Scientist: The target is a bacterial anti-sigma factor antagonist: MQIETTIRDGVSVTAISGRMDATTVSQFSEECQKLLESGAGRFIIDLGGLEYISSAGLRGILTMGKACRAKGAALAFCSMQSMVADMFKLSGFTSILNVFPTLEDALAGLR

The starting design is a 76-residue minibinder: MTSGELLDEALSYVAQTVQALRRRDSDALARLAVEVQRLARKVRIAAQHPDDPEGMDITQDLVGMLERALDRAANS

The two are predicted to dock like this:
């Protein structure tokens, strides 16, 4: 799993590619924790390269959401492929997390 | 059982249900409906004295989503 974080318009944009499962989710969790500890207040997780997410990955997403709420940070997800979108929809994440079709939509939505 | 353990079980059923729906695996969907019904009973019991009320609320909502999805699959 590859993770790259950049700053765009004052927003932390973390792009994830590959698979998020029990063996890789810690890379995501550690990156998110590092960014929160550095004081980042607005986050976009770009899932455009993510081909698969397991139940452990979904739990990691919920944990990130809880951590952001606790610190008052805004969080959004974007660019989900079909399989990942089905996982988010069935777990009800689309009702409780900010989800957008594209990175540009997420940037506009977090203003 | 803890809210975290029940949440992990619910998320596992989400992953299995999405896979079964995408494969149109009606036998898997029928088994999942039974397993989710059992989970719903465990969650109702645990919700009487939750160790983490927020985590339990999330788990209850997720089980409800699973039940509705599996019911829709059985009726289509």
């Amino acid at each position: 799993m590859q993770i790259e974080t950049t700053i765009r318009d004052g927003v932390s944009v973390t792009a994830i590619s590959g698979r998020m499962d029990a063996t890789t989710v810690s890379q995501f969790s550690e990156e998110c924790q590092k960014l929160l500890e550095s004081g980042a207040g607005r986050f976009i997780i770009d899932l455009g390269g993510l081909e698969y997410i397991s139940s452990a990955g979904l739990r990691g997403i919920l944990t990130m959401g809880k951590a952001c709420r606790a610190k008052g940070a805004a969080l959004a997800f974007c660019s989900m492929q079909s399989m990942v979108a089905d996982m988010f929809k069935l777990s009800g994440f689309t009702s409780i997390l900010n989800v957008f079709p594209t990175l540009e939509d997420a940037l506009a939505g977090l203003r | 059982m803890t809210s975290g353990e029940l949440l992990d079980e619910a998320l596992s059923y989400v992953a299995q249900t999405v896979q079964a729906l995408r494969r149109r695996d009606s036998d898997a969907l029928a088994r999942l409906a039974v397993e989710v019904q059992r989970l719903a009973r465990k969650v109702r019991i645990a919700a009487q004295h939750p160790d983490d009320p927020e985590g339990m609320d999330i788990t209850q909502d997720l089980v409800g989503m699973l039940e509705r999805a599996l019911d829709r699959a059985a009726n289509s």

Where do they meet?

Colleague: The structures and outcomes here all come from computer prediction, with nothing measured at the bench. The binder's first helix lies across a mostly helical patch that includes target Leu58, Met87 and Leu90, flanked by salt bridges to target Arg59 and Asp86. Its third helix reaches target Arg69 and Ser91. Each trial is compared with the reference, the best design so far.

Scientist: Binder Gln19 grazes target Tyr52 and Met83. What does arginine in place of Gln19 do?

Colleague: Predicted binding is essentially unchanged, so the start remains the reference. Arginine rests against target Tyr52 and hydrogen-bonds to it, but this contact apparently adds little.

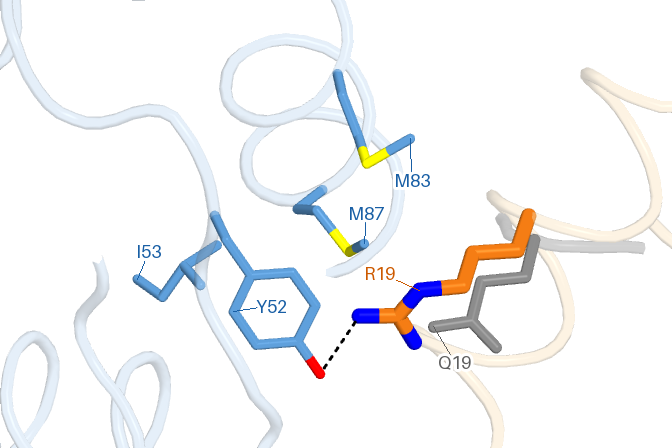
Arginine (orange) in place of binder Gln19 (gray), with target Tyr52, Met83 and Met87 in blue. These views use one predicted model apiece and draw its polar contacts as dashes; the description keeps to bonds found in a majority of the models.

Scientist: How about glycine in place of Ala15, with tyrosine in place of binder Leu62? The originals touch target Met87 and Ser91, respectively.

Colleague: That is a far poorer predicted binder, with no reliable placement on the target. Glycine may destabilize the helix and tyrosine may crowd the interface, but their effects can't be separated.

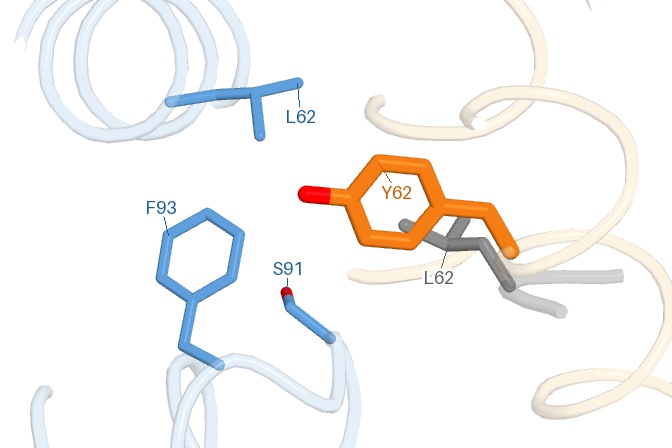
Tyrosine in place of binder Leu62, with target Leu62, Ser91 and Phe93.

Scientist: Binder Val14 meets target Leu90, while Arg22 engages target Ser82, Met83 and Asp86. What about histidine in place of Val14 and serine in place of Arg22?

Colleague: The modelled interface deteriorates sharply. Histidine reaches target Met87, Ser91 and Phe93, serine loses the salt bridge, and the binder shifts, giving up other first-helix contacts. A polar ring may fit badly among those mostly nonpolar neighbours, though either substitution could contribute.

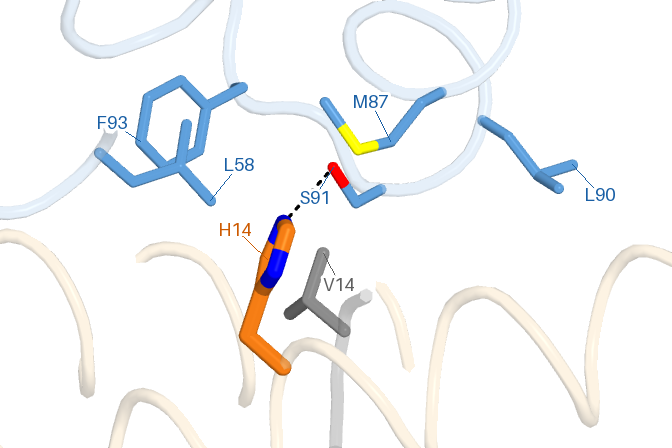
Histidine in place of binder Val14, with target Met87, Leu90, Ser91 and Phe93.

Scientist: And serine in place of Asp8, the binder's salt-bridge partner for target Arg59?

Colleague: A predicted loss. Serine hydrogen-bonds to that arginine, but a neutral hydroxyl probably can't replace the attraction between opposite charges.

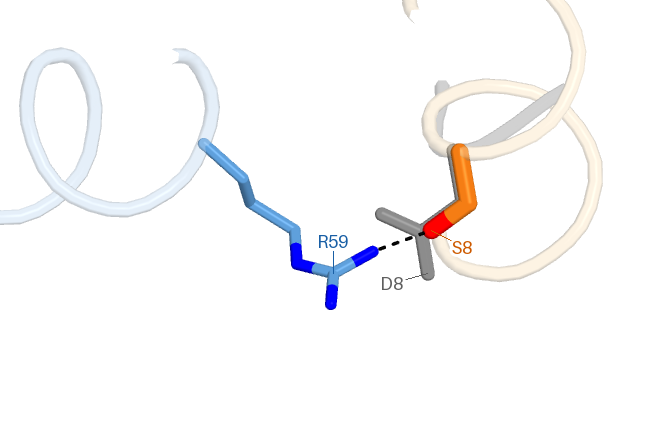
Serine in place of binder Asp8, with target Arg59.

Scientist: Binder Leu11 nestles against target Ser55, Leu58 and Arg59, and its neighbour Ser12 brushes target Ser55. What follows from threonine in place of Leu11 and arginine in place of Ser12?

Colleague: A large predicted loss, leaving the binding position uncertain. Threonine may be too short and polar to fill leucine's space, although the bulky new arginine could also interfere.

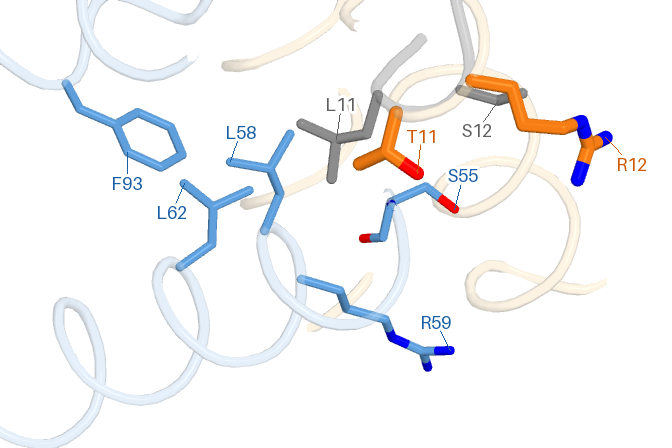
Threonine and arginine in place of binder Leu11 and Ser12, with target Ser55, Leu58 and Arg59.

Scientist: Take alanine in place of that same Ser12, plus glutamate in place of binder Leu66, which lightly touches target Leu90.

Colleague: This is a much poorer predicted binder, again without a dependable pose. A charge beside the target's leucine could be costly, but the trial doesn't isolate it.

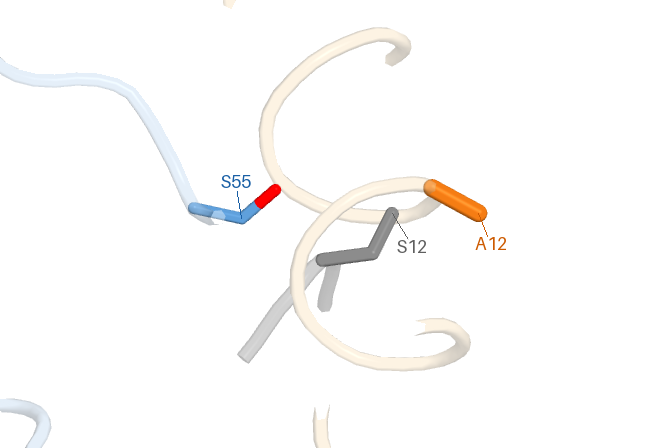
Alanine in place of binder Ser12, overlaid on the reference pose, with target Ser55.

Scientist: On the third helix, binder Met65 skims target Lys89, Leu90 and Gly92. What happens with arginine in place of Met65?

Colleague: The modelled interface improves, and this becomes the reference. Arginine settles against target Leu90 and Gly92. Its long chain probably supplies packing while its charged tip suits the backbone oxygens nearby.

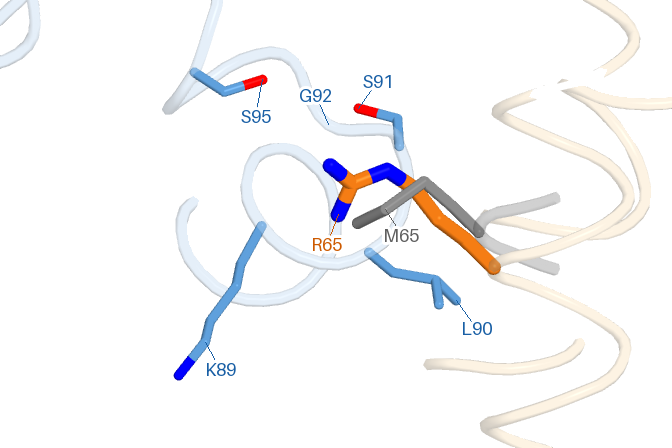
Arginine in place of binder Met65, with target Lys89, Leu90 and Gly92.

Scientist: What about tyrosine in place of Leu7 and glutamine in place of Asp8? The leucine contacts target Arg59 and Leu62, and the aspartate pairs with that arginine.

Colleague: Together they bring a predicted loss. Tyrosine keeps only target Leu62, glutamine offers target Arg59 just a hydrogen bond, and binder Glu54 loses its bridge to target Arg69. Losing aspartate's charge plausibly matters again, though tyrosine may share responsibility.

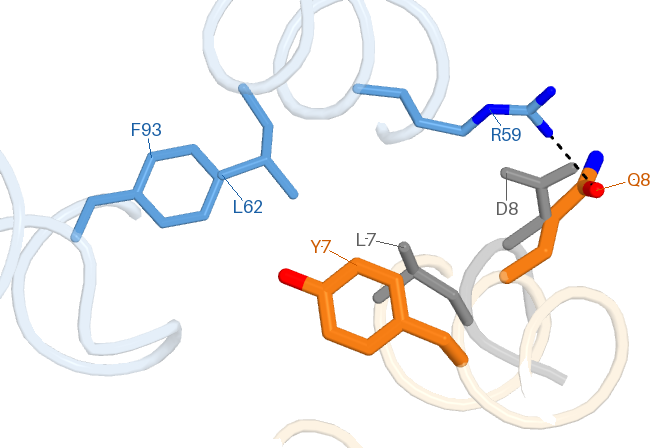
Tyrosine and glutamine in place of binder Leu7 and Asp8, with target Arg59, Leu62 and Phe93.

Scientist: Binder Ala69 only just reaches target Leu90. How does methionine in place of Ala69 fare?

Colleague: The prediction stays about level, and the reference stands. Methionine does lie against that leucine, but several binder residues already cover it, so another may be redundant.

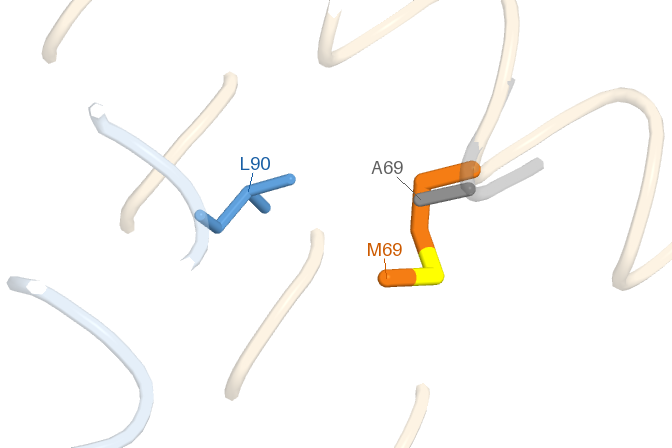
Methionine in place of binder Ala69, with target Leu90.

Scientist: Consider tyrosine in place of Leu11 and glutamate in place of Gln19. Here the leucine contacts target Ser55, Leu58, Arg59 and Phe93, while the glutamine grazes target Tyr52, Met83 and Met87.

Colleague: The modelled interface deteriorates. Tyrosine keeps the same partners and glutamate meets target Met83, but contacts elsewhere rearrange, and the bridge to target Arg69 disappears. The larger ring may nudge the helices, though glutamate's part is unresolved.

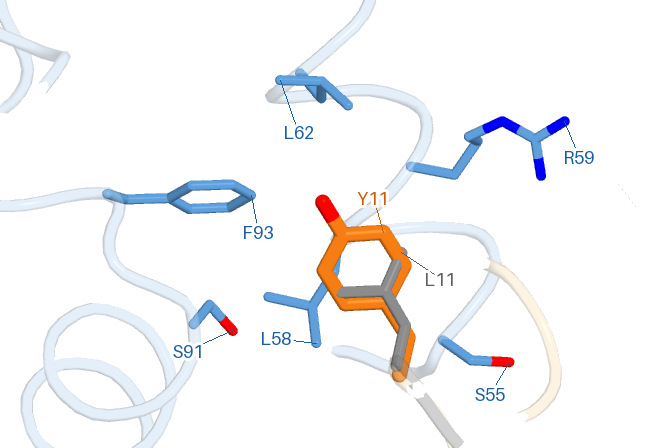
Tyrosine in place of binder Leu11, with target Ser55, Leu58, Arg59 and Phe93.

Scientist: What of glycine in place of Glu35 and leucine in place of Gly55? These sit in the binder's second and third helices, without consistent target contact.

Colleague: The pair makes a better predicted binder, and both are carried forward. Glycine still makes no steady contact and leucine merely brushes target Arg59, but binder Glu54 gains a bridge to target Lys66, and binder Ile58 meets target Leu62. Replacing a glycine may steady the third helix; the substituted residues' own contacts don't explain the gain.

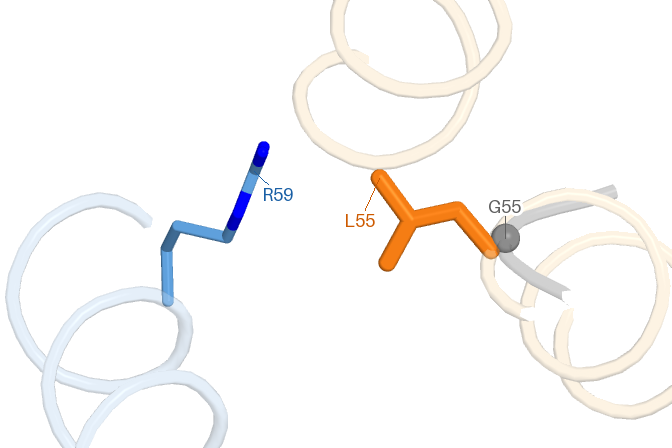
Leucine in place of binder Gly55, with target Arg59.

Scientist: And valine in place of Ala15 with alanine in place of binder Leu62, where the originals touch target Met87 and Ser91?

Colleague: A predicted gain, making this the reference. Valine keeps target Met87 and adds target Ser54 and Ser55. Alanine retains target Ser91, and binder Ile58 reaches target Ile96, although binder Arg65 loses a hydrogen bond to target Ser95. Valine may fill spare room while alanine lets the third helix settle, but neither can be credited alone.

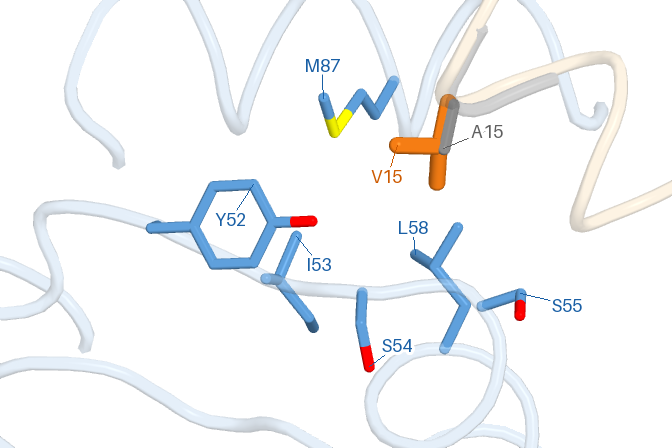
Valine in place of binder Ala15, with target Ser54, Ser55 and Met87.

Scientist: Binder Leu55 now skims target Arg59, Leu62 and Lys66. What does isoleucine in place of Leu55 change?

Colleague: Little in predicted binding, so leucine stays. Isoleucine brushes target Leu62 and Lys66, and such light contact probably makes branching unimportant.

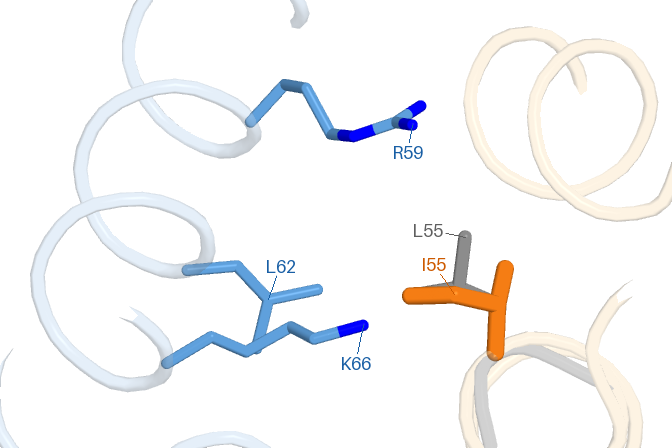
Isoleucine in place of binder Leu55, with target Arg59, Leu62 and Lys66.

Scientist: Binder Arg22 hydrogen-bonds to target Ser82, leans on target Met83 and bridges to target Asp86. What about valine in place of Arg22?

Colleague: It is a comparable predicted binder, and the reference keeps arginine. Valine retains only target Met83, suggesting that the polar links bring little net benefit, perhaps because water competes for them.

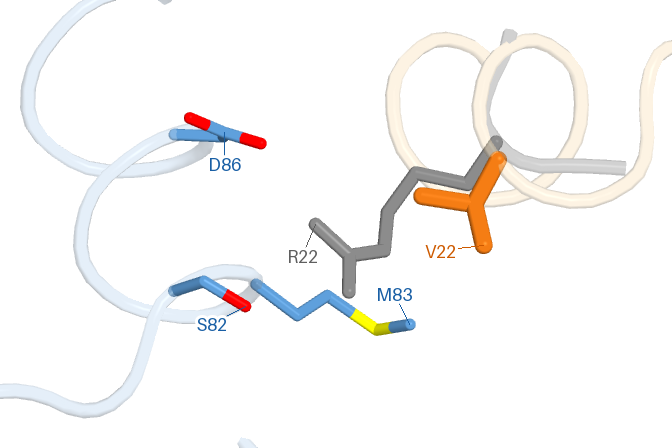
Valine in place of binder Arg22, with target Ser82, Met83 and Asp86.

Scientist: Suppose isoleucine in place of the lightly engaged Leu55 comes with isoleucine in place of Leu7, which rests on target Arg59?

Colleague: The modelled interface holds steady, and neither is adopted. Binder Ile7 still meets target Arg59, and Ile55 grazes target Leu62 and Lys66. Similar size and chemistry probably preserve the fit.

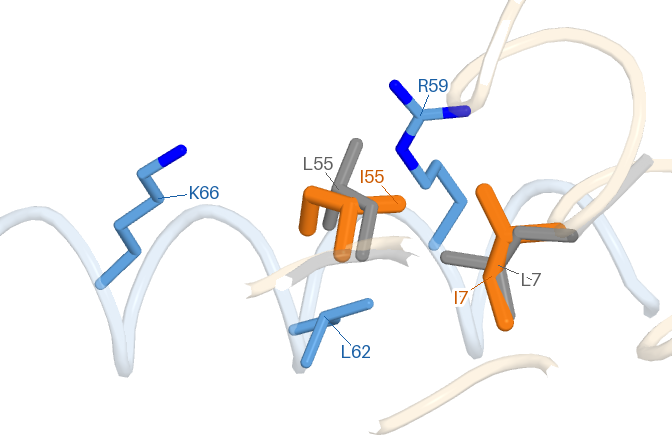
Isoleucines in place of binder Leu7 and Leu55, with target Arg59, Leu62 and Lys66.

Scientist: How about tyrosine in place of both Asp8 and Val15? The aspartate pairs with target Arg59, and the valine touches target Ser54, Ser55 and Met87.

Colleague: That gives a poorer predicted binder. Binder Tyr8 hardly reaches target Ser55 and Arg59, while Tyr15 contacts target Tyr52, Met83 and Met87, hydrogen-bonding to the first. Binder Leu7 loses target Arg59, and binder Arg65 loses its hydrogen bond to the target's Lys89 backbone. The new contacts seemingly can't offset these losses and the missing salt bridge.

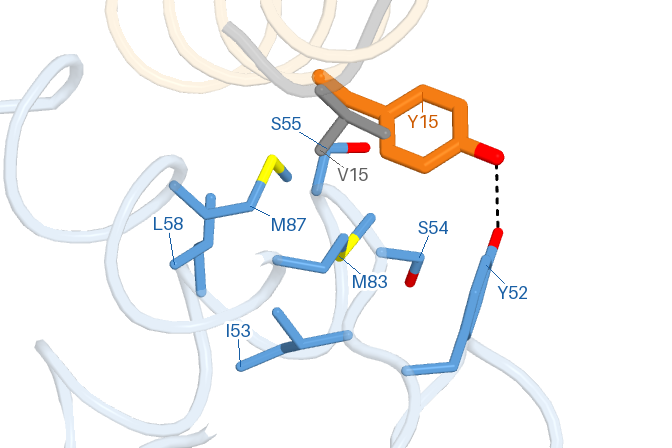
Tyrosine in place of binder Val15, with target Tyr52, Met83 and Met87.

Scientist: Which design comes out best overall?

Colleague: The one carrying Val15, Gly35, Leu55, Ala62 and Arg65: MTSGELLDEALSYVVQTVQALRRRDSDALARLAVGVQRLARKVRIAAQHPDDPELMDITQDAVGRLERALDRAANS

It is a far better predicted binder than the start, with a confidently modelled interface.

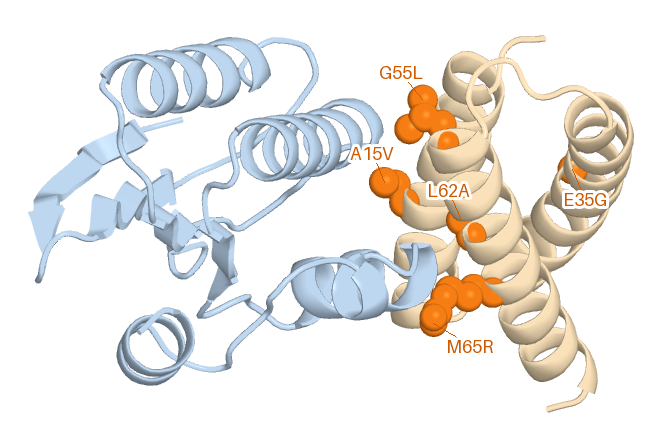
The final complex, with the target pale blue, the binder pale orange and side chains that differ from the start as orange spheres.

Scientist: So what does this target want from a binder?

Colleague: The predictions favor a first helix with a face of moderately sized nonpolar side chains: Leu11, Val14, Val15 and Val18, covering target Leu58, Met87, Leu90 and Phe93. Beside it, they favor a negative charge at binder position 8, facing target Arg59.

On the binder's third helix, arginine at 65 has the clearest support, lying against target Leu90 and Gly92 and bonding to the target's Lys89 backbone. Binder Ile58 and Leu66 add packing, while Asp52 and Glu54 pair with target Lys66 and Arg69. Binder Val15 with Ala62, and Gly35 with Leu55, are supported only as pairs. Positions 7 and 55 tolerate isoleucine, 22 tolerates valine, and extra contacts from 19 or 69 add little.

The predictions argue against neutralizing binder Asp8. More tentatively, since these come from paired substitutions, they disfavor threonine at 11, histidine at 14, glycine at 15, glutamate at 66, and bulky tyrosine at 11, 15 or 62.